# Mutations in a nanobody against a Streptomyces carrier domain

The target was a carrier domain-containing protein from Streptomyces.

Target sequence: MTTADLTEEEALSIVAKAAAQVDARLAERTFTLADDIGEIGLDSVATLELIVSIEDQTGLSFDDDVLFGVGTVGDVVELIRGGKPAVREG

Starting nanobody, numbered sequentially rather than by an antibody scheme: EVQLVESGGGLVQPGRSLTLSCAASGFTVRNAVMGWYRQAPGKQRELVAAILLDRTLYADSVKGRFTISRDNAKNSIYLQMNSLRPEDTALYYCARTMGLDPGKNIVWGQGTQVTVSS

Co-folded model of the target and the binder:
């Protein structure tokens, strides 16, 4: 399934679900685009796990060189909204 | 105290290979984005390679020639530099970053000089 036409709110919901899967203590956290991923308590490994959870939820595939630029929740939202579909769609 | 100590630099001829090492203390390299940067005279410091778990990033100018690796038991990272060119001449720095952004919360080593000259 394609994730085309996701809103910021829909993308934030995807991030929130992924964060809760990586660290259950984040399940009740409200995220904003400005939130720094390191400051919300995710180290580098947990952040990568969050990205993998997002790929699993959405069917998107993110290249390593765009992943290494991610610093905020807003960066992740933009990856979700502009991401490339999985190989079978493209 | 967090420390990064680079070693392995030297003078080599073009086309040769060199391995840089970076020993870390005060934190676990396994859980961090680790990287190599370099600064040539008169130029800005630039990212050469970064590693987190099994993921790597390379500058275009070094792809296919340089390989970053990590040894968790020795709490160290390495940069294997093959097919060295004069433009690779620089002071090479080991760095630690947080999150997935290699430009954020950087702790630097002191650097090790690599000079490629015939």
């Amino acid at each position: 399934m394609t994730t085309a036409d996701l809103t910021e709110e829909e993308a934030l919901s995807i991030v929130a679900k992924a964060a809760a899967q990586v660290d259950a203590r984040l399940a009740e956290r409200t995220f904003t685009l400005a939130d720094d991923i390191g400051e919300i308590g995710l180290d580098s490994v947990a952040t990568l796990e969050l990205i993998v959870s997002i790929e699993d939820q959405t069917g998107l595939s993110f290249d390593d060189d765009v992943l290494f630029g991610v610093g905020t929740v807003g960066d992740v939202v933009e990856l979700i909204r502009g991401g490339k579909p999985a190989v079978r769609e493209g | 105290e967090v420390q990064l100590v680079e070693s392995g630099g030297g003078l080599v001829q073009p086309g040769r290979s060199l391995t840089l090492s970076c020993a870390a203390s005060g934190f676990t390299v396994r859980n961090a984005v680790m990287g190599w940067y370099r600064q040539a005279p008169g130029k800005q410091r630039e990212l050469v390679a970064a590693i987190l778990l099994d993921r790597t990033l390379y500058a275009d100018s070094v792809k296919g020639r340089f390989t970053i690796s990590r040894d968790n038991a020795k709490n160290s990272i390495y940069l294997q530099m093959n097919s060295l060119r004069p433009e690779d001449t620089a002071l090479y720095y080991c760095a630690r970053t947080m999150g997935l952004d290699p430009g954020k919360n950087i702790v630097w080593g002191q650097g090790t000089q690599v000079t490629v000259s015939s």

Every statement about binding is a prediction from a modeled interface; neither structures nor outcomes were measured.

1. The mutations R55I and M98D were predicted to destabilize the complex relative to the starting design. The nanobody's Arg55, in CDR2, had formed a salt bridge with target Asp64 and packed against Leu48, Leu67 and Phe68, while Met98 in CDR3 only grazed target Ser44. Isoleucine cannot keep that charge pair, but the variant had no reliable pose, and either mutation could have been responsible.

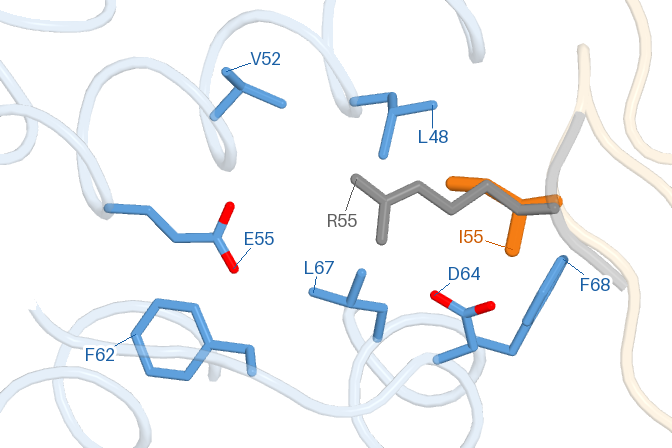
R55I overlaid on the earlier pose near target Leu48, Asp64 and Phe68, with the old side chain gray, the new one orange and target residues blue. Here and below, any dashes link polar atoms that lie close in one sampled model; the discussion ignores those that don't recur across predictions.

2. With N31S and G99K, the nanobody came out behind the starting design in the prediction. Asn31 in CDR1 had lightly touched target Ser44 and Val45, and Gly99 in CDR3 had made a backbone hydrogen bond to Ser44. The new contacts were uncertain, though a long lysine may fit poorly where the backbone approaches the target so closely.

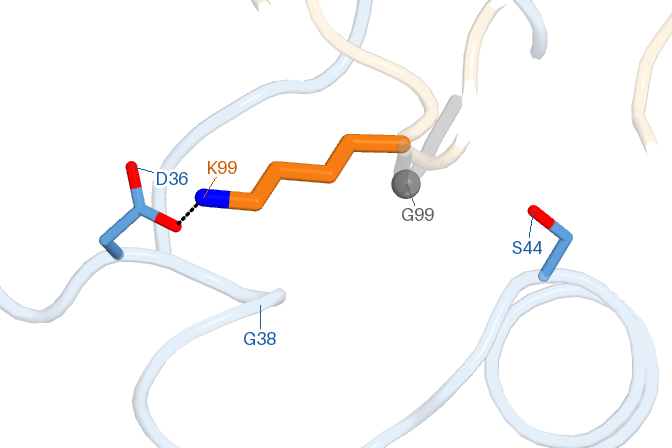
G99K beside target Asp36, Gly38 and Ser44.

3. Combining A32Y with P102V gave a predicted loss. Ala32 in CDR1 had scarcely reached target Ser44, whereas Pro102 in CDR3 had rested on target Phe68. No dependable pose emerged. Removing the proline ring may have loosened the loop, but its effect could not be separated from the tyrosine's.

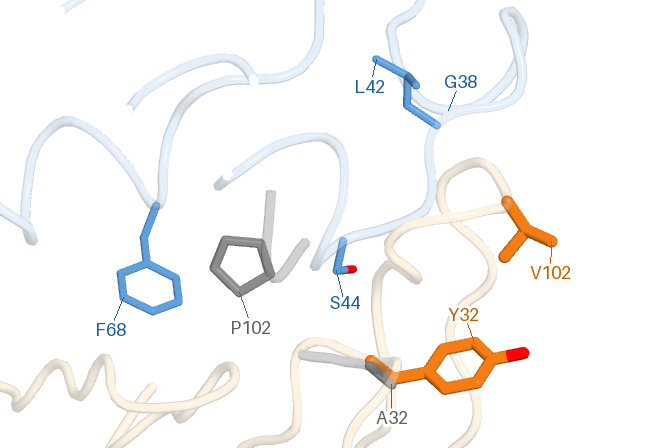
P102V and A32Y overlaid on the earlier pose near target Gly38, Leu42, Ser44 and Phe68.

4. R55V with K104R left predicted binding about the same, and the starting design was retained. The nanobody's Arg55 and Lys104 had formed salt bridges with target Asp64 and Asp36, respectively. Valine gives up one positive charge, while arginine preserves the other. The effects may have offset each other or both been small; the pose was too uncertain to tell.

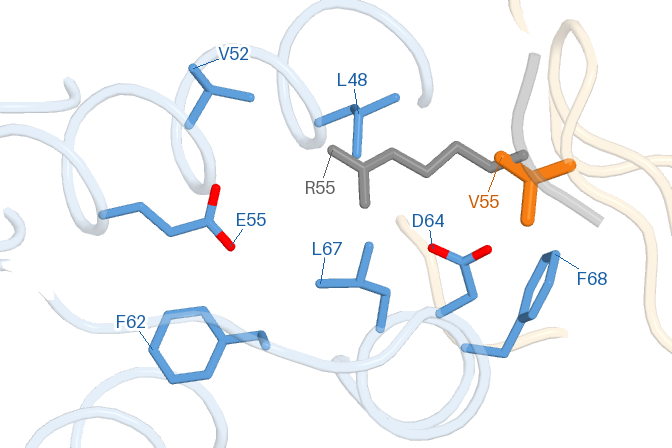
R55V among target Leu48, Asp64, Leu67 and Phe68.

5. A32Y and T56E together were predicted to stabilize the complex, and both entered the best design so far. The nanobody's Tyr32 packed on target Asp43, whereas its Glu56, like the threonine before it, only brushed Asp64 and Phe68. Backbone hydrogen bonds also appeared between nanobody Asn31 and target Val45, and between nanobody Thr97 and target Ser44. The larger aromatic side chain may have helped seat CDR1, although neither mutation was tested alone.

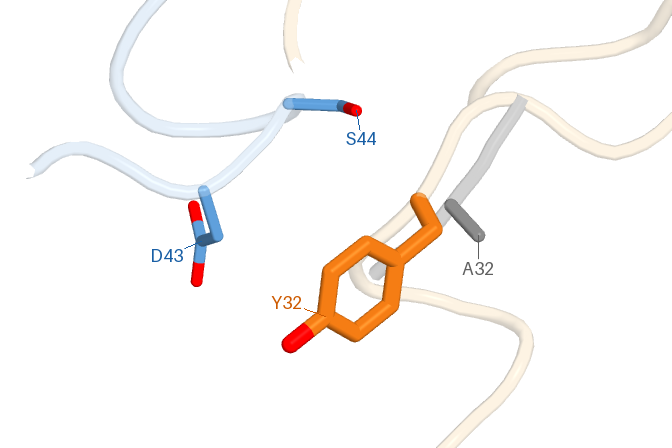
A32Y next to target Asp43 and Ser44.

6. I51D produced a large predicted loss against the new best design. Ile51 in CDR2 had hardly touched target Phe68, so direct contacts did not explain the result, and the variant could not be placed reliably. A charge at this normally inward-facing position may have disturbed the support for CDR2.

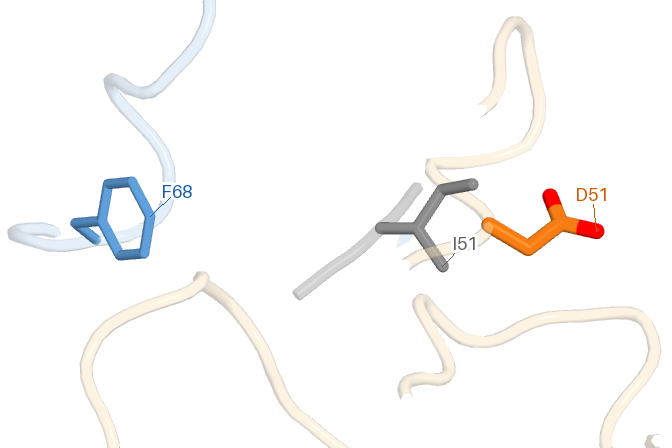
I51D shown with target Phe68.

7. The variant carrying L52V and L57V was a far poorer predicted binder. In CDR2, Leu52 had packed against target Ser44, Leu48 and Phe68, and Leu57 against target Asp65 and Phe68. The new geometry was unresolved, but valine is one carbon shorter, so the pair may have covered this largely hydrophobic patch less well.

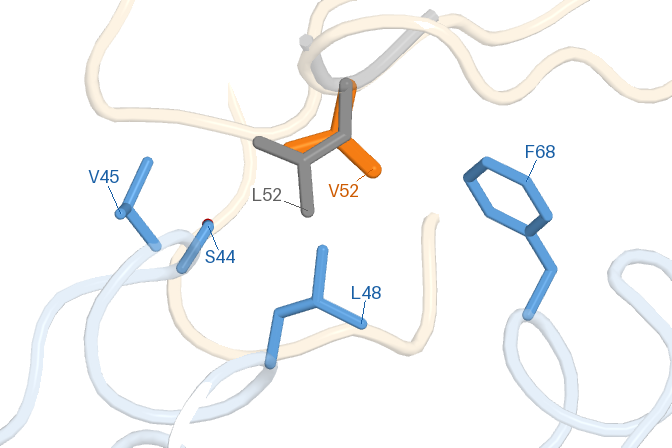
L52V facing target Ser44, Val45, Leu48 and Phe68.

8. L100K was predicted to destabilize the complex severely. In the best design so far, Leu100 of CDR3 lay against Thr47 and Leu48 on a target helix. Burying a lysine's charge there would probably be costly, although no trustworthy pose was available to show it.

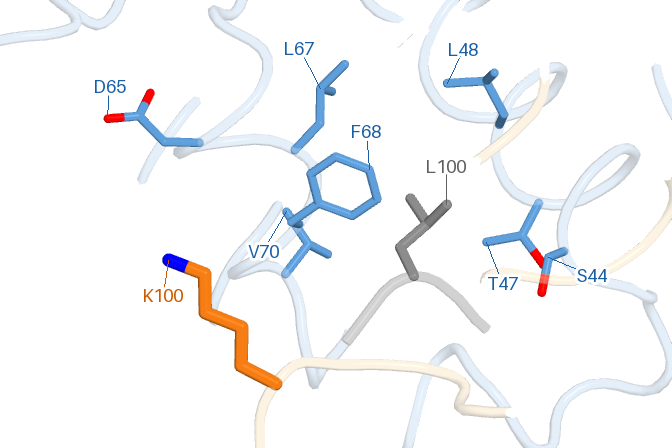
L100K overlaid on the earlier pose among target Thr47, Leu48, Leu67 and Val70.

9. G99H came out far behind in the prediction. This single mutation replaced the nanobody glycine whose backbone bonded to target Ser44, and it left the binding geometry uncertain. As with lysine in variant 2, the site may have lacked room for a side chain, or needed a backbone conformation that glycine adopts most easily.

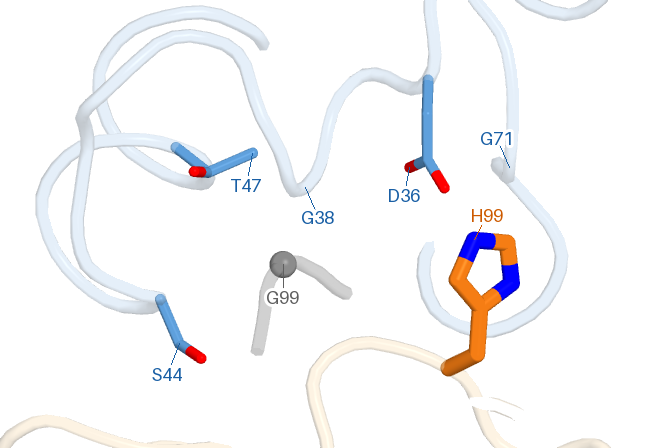
G99H overlaid on the earlier pose near target Asp36, Gly38 and Ser44.

10. A large predicted loss followed from L53I. Leu53 in CDR2 had packed against target Val45; the isoleucine's contacts could not be established. Both residues are hydrophobic and equal in size, which suggests that shape mattered: isoleucine branches closer to the backbone and may have suited the turn less well.

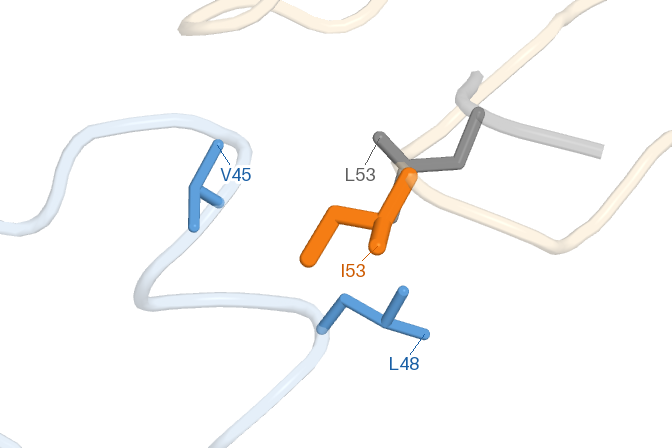
L53I beside target Val45 and Leu48.

11. R55I paired with D101P made a much poorer predicted binder. The nanobody gave up the arginine that bridged to target Asp64 and covered Leu48, Leu67 and Phe68. Asp101 in CDR3 had only skimmed target Phe68, Val70 and Gly71, but proline restricts the backbone and could have reshaped the loop. Without a reliable pose, the two effects remained entangled.

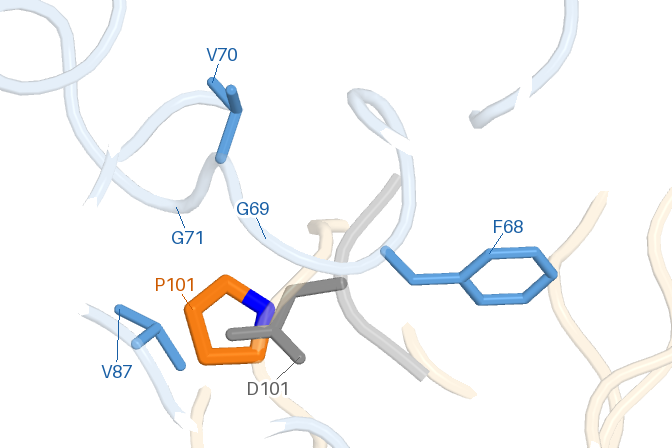
D101P near target Phe68, Gly69, Val70 and Gly71.

12. N31L came out ahead in the prediction and joined A32Y and T56E in the best design so far. The nanobody's Leu31 kept the backbone hydrogen bonds that asparagine had made with target Ser44 and Val45, and added packing against Asp43 and Val45. Because those bonds did not need a polar side chain, leucine could apparently add nonpolar contact at little cost.

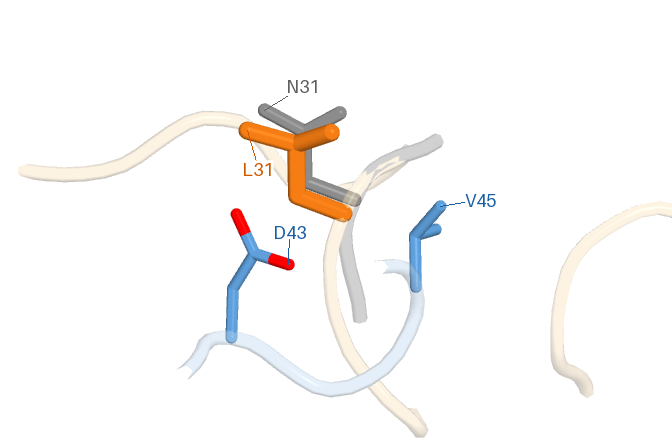
N31L alongside target Asp43 and Val45.

13. G99Y and D101P were predicted to destabilize the complex greatly. In CDR3, Gly99 had bonded to target Ser44, while Asp101 had made only glancing contacts around target Phe68 to Gly71 and Arg88. The variant's placement was unclear, but the result was consistent with a need for glycine at 99, with a possible further penalty from proline.

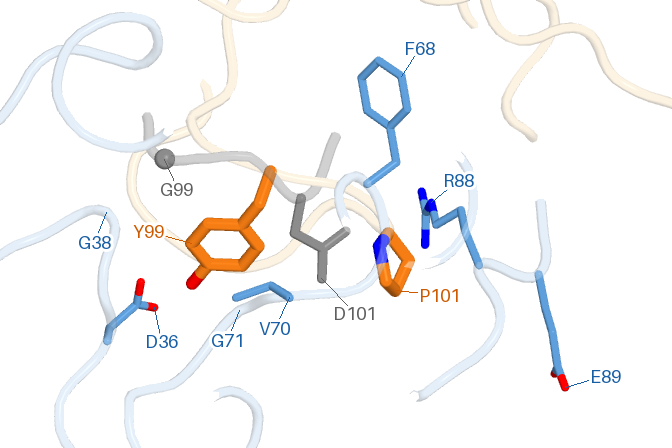
G99Y and D101P overlaid on the earlier pose near target Asp36, Gly38, Phe68 and Val70.

14. E56T with K104R yielded a predicted gain, and this variant became the best design so far. The nanobody's Lys104 had by then packed on target Gly71 without bridging to Asp36; arginine made both contacts, plausibly through its longer reach and broad charged group. Restoring Thr56 in CDR2 added only a faint contact with target Phe68, where glutamate had no steady partner. Nanobody Leu100 also gained packing on target Ile51. The contacts pointed toward Arg104, though its contribution was not isolated.

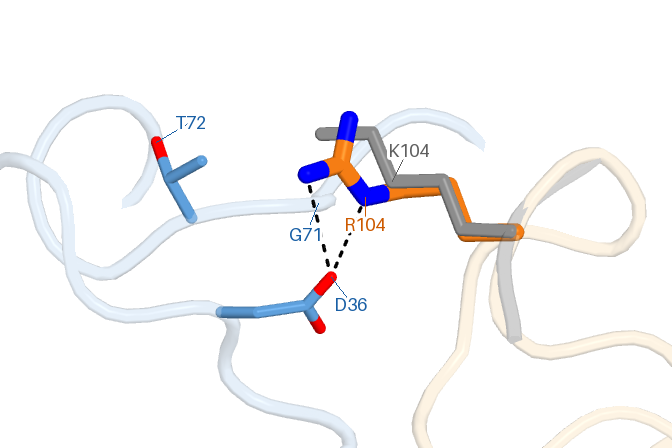
K104R with target Asp36, Gly71 and Thr72.

15. The combination of Y32R and L52I fell far behind in the prediction. The nanobody's Tyr32 had rested on target Asp43, and its Leu52 on target Ser44, Leu48 and Phe68. Arginine could in principle pair with Asp43, but no credible pose supported that. Losing the aromatic ring, changing the branching at 52, or both may have spoiled the fit.

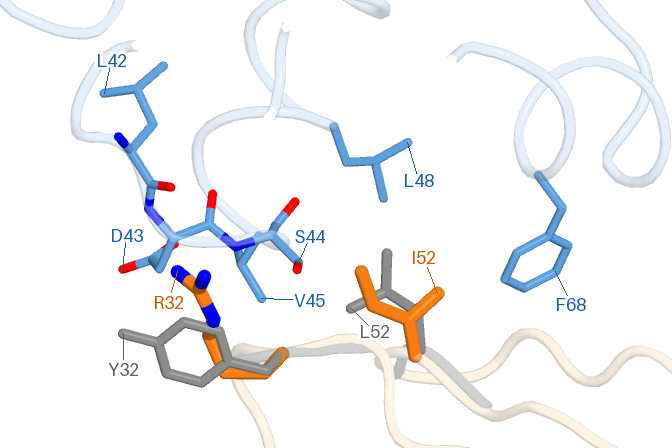
L52I and Y32R overlaid on the earlier pose near target Asp43, Ser44, Leu48 and Phe68.

16. L52V and N105P brought a large predicted loss. Nanobody Val52 still reached target Phe68 but no longer packed on Ser44 or Leu48, and Pro105 in CDR3 lost the asparagine's hydrogen bond to target Asp36. The nanobody's Thr97, Leu100 and Arg104 also lost contacts with target Ser44, Ile51 and Gly71, respectively, suggesting that the disturbance spread along CDR3.

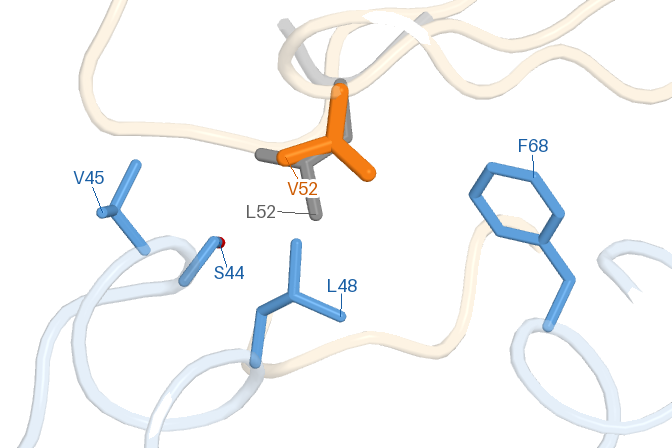
L52V against target Ser44, Val45, Leu48 and Phe68.

17. T97Q alone made the nanobody a far poorer predicted binder. Gln97 in CDR3 retained the backbone hydrogen bond to target Ser44. Elsewhere, nanobody Leu57 gained packing on target Asp65, while Leu100 lost its contact with target Ile51. The longer side chain may have shifted the loop, but these modest changes did not fully explain so large an effect.

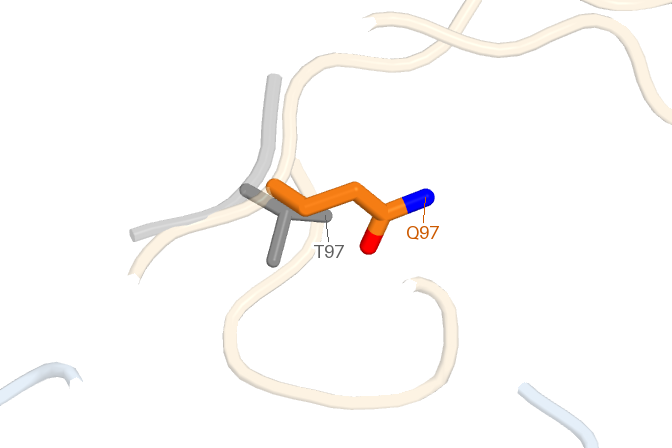
T97Q, with no target residue close enough to be drawn.

18. M98Q together with R104E was predicted to destabilize the complex strongly. In CDR3, Met98 had packed on target Gly38, and Arg104 had engaged target Asp36 and Gly71. Glutamate would be expected to repel Asp36, and glutamine offers less nonpolar surface than methionine, though the uncertain pose confirmed neither explanation.

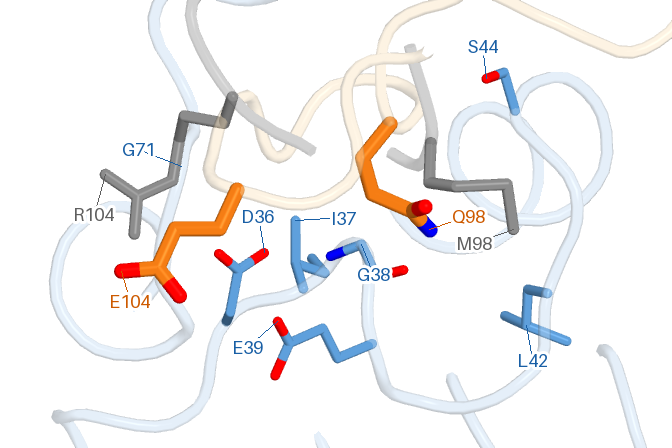
R104E and M98Q overlaid on the earlier pose near target Asp36, Gly38 and Gly71.

19. R55L with R104K came out far behind in the prediction. Nanobody Leu55 packed on target Asp64 and Phe68 but lacked the arginine's salt bridge and its contact with Leu48, while Lys104 found no steady partner. The nanobody's Leu52 and Leu100 also lost their packing on target Leu48, and Leu100 on target Ile51. Losing both salt bridges may have loosened the hydrophobic contacts as well.

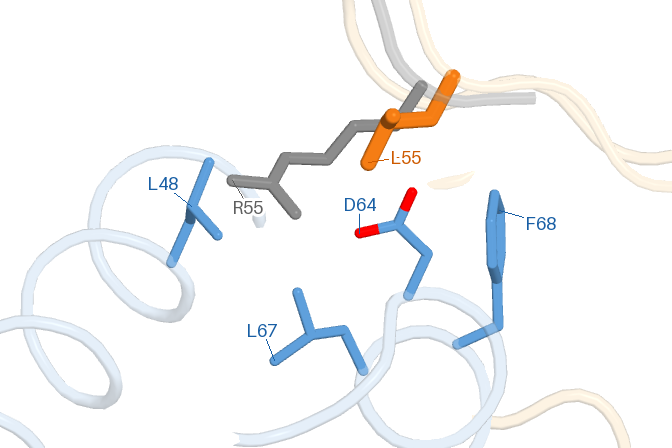
R55L among target Leu48, Asp64, Leu67 and Phe68.

The best design overall was variant 14, which differed from the start by N31L, A32Y and K104R. It was a far better predicted binder than the starting nanobody, and its interface was modeled with moderate confidence.

Final sequence: EVQLVESGGGLVQPGRSLTLSCAASGFTVRLYVMGWYRQAPGKQRELVAAILLDRTLYADSVKGRFTISRDNAKNSIYLQMNSLRPEDTALYYCARTMGLDPGRNIVWGQGTQVTVSS

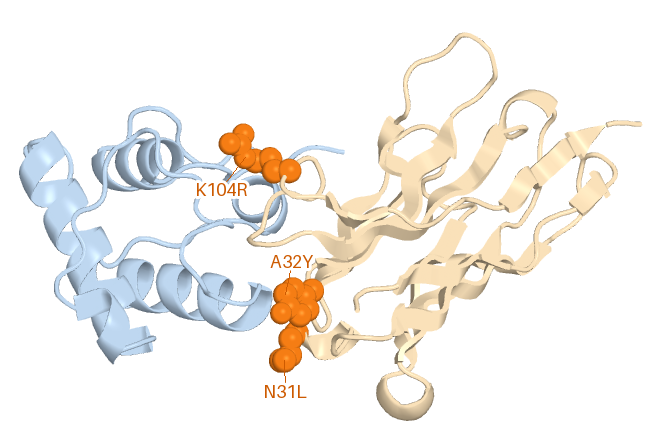
The final complex, with the target pale blue, the nanobody pale orange and the side chains that differ from the start as orange spheres.

The predictions favored a binder that covered the target's Val45, Leu48, Ile51 and Phe68 with nonpolar side chains: leucines at 31, 52, 53, 57 and 100, supported by Val33 and Pro102. The binder's Tyr32 lay against target Asp43, and backbone hydrogen bonds tied binder positions 31, 33, 97 and 99 to target Ser44. Acidic target residues were met by charged or polar partners, Asp64 by binder Arg55 and Asp36 by binder Arg104 and Asn105.

On the evidence of single mutations, the predictions favored keeping the binder's Gly99, Thr97 and Leu53, and avoiding aspartate at 51 or lysine at 100. Paired mutations argued less directly against valine or isoleucine at 52, proline at 101 or 105, a negative charge at 104, and giving up both salt bridges at once.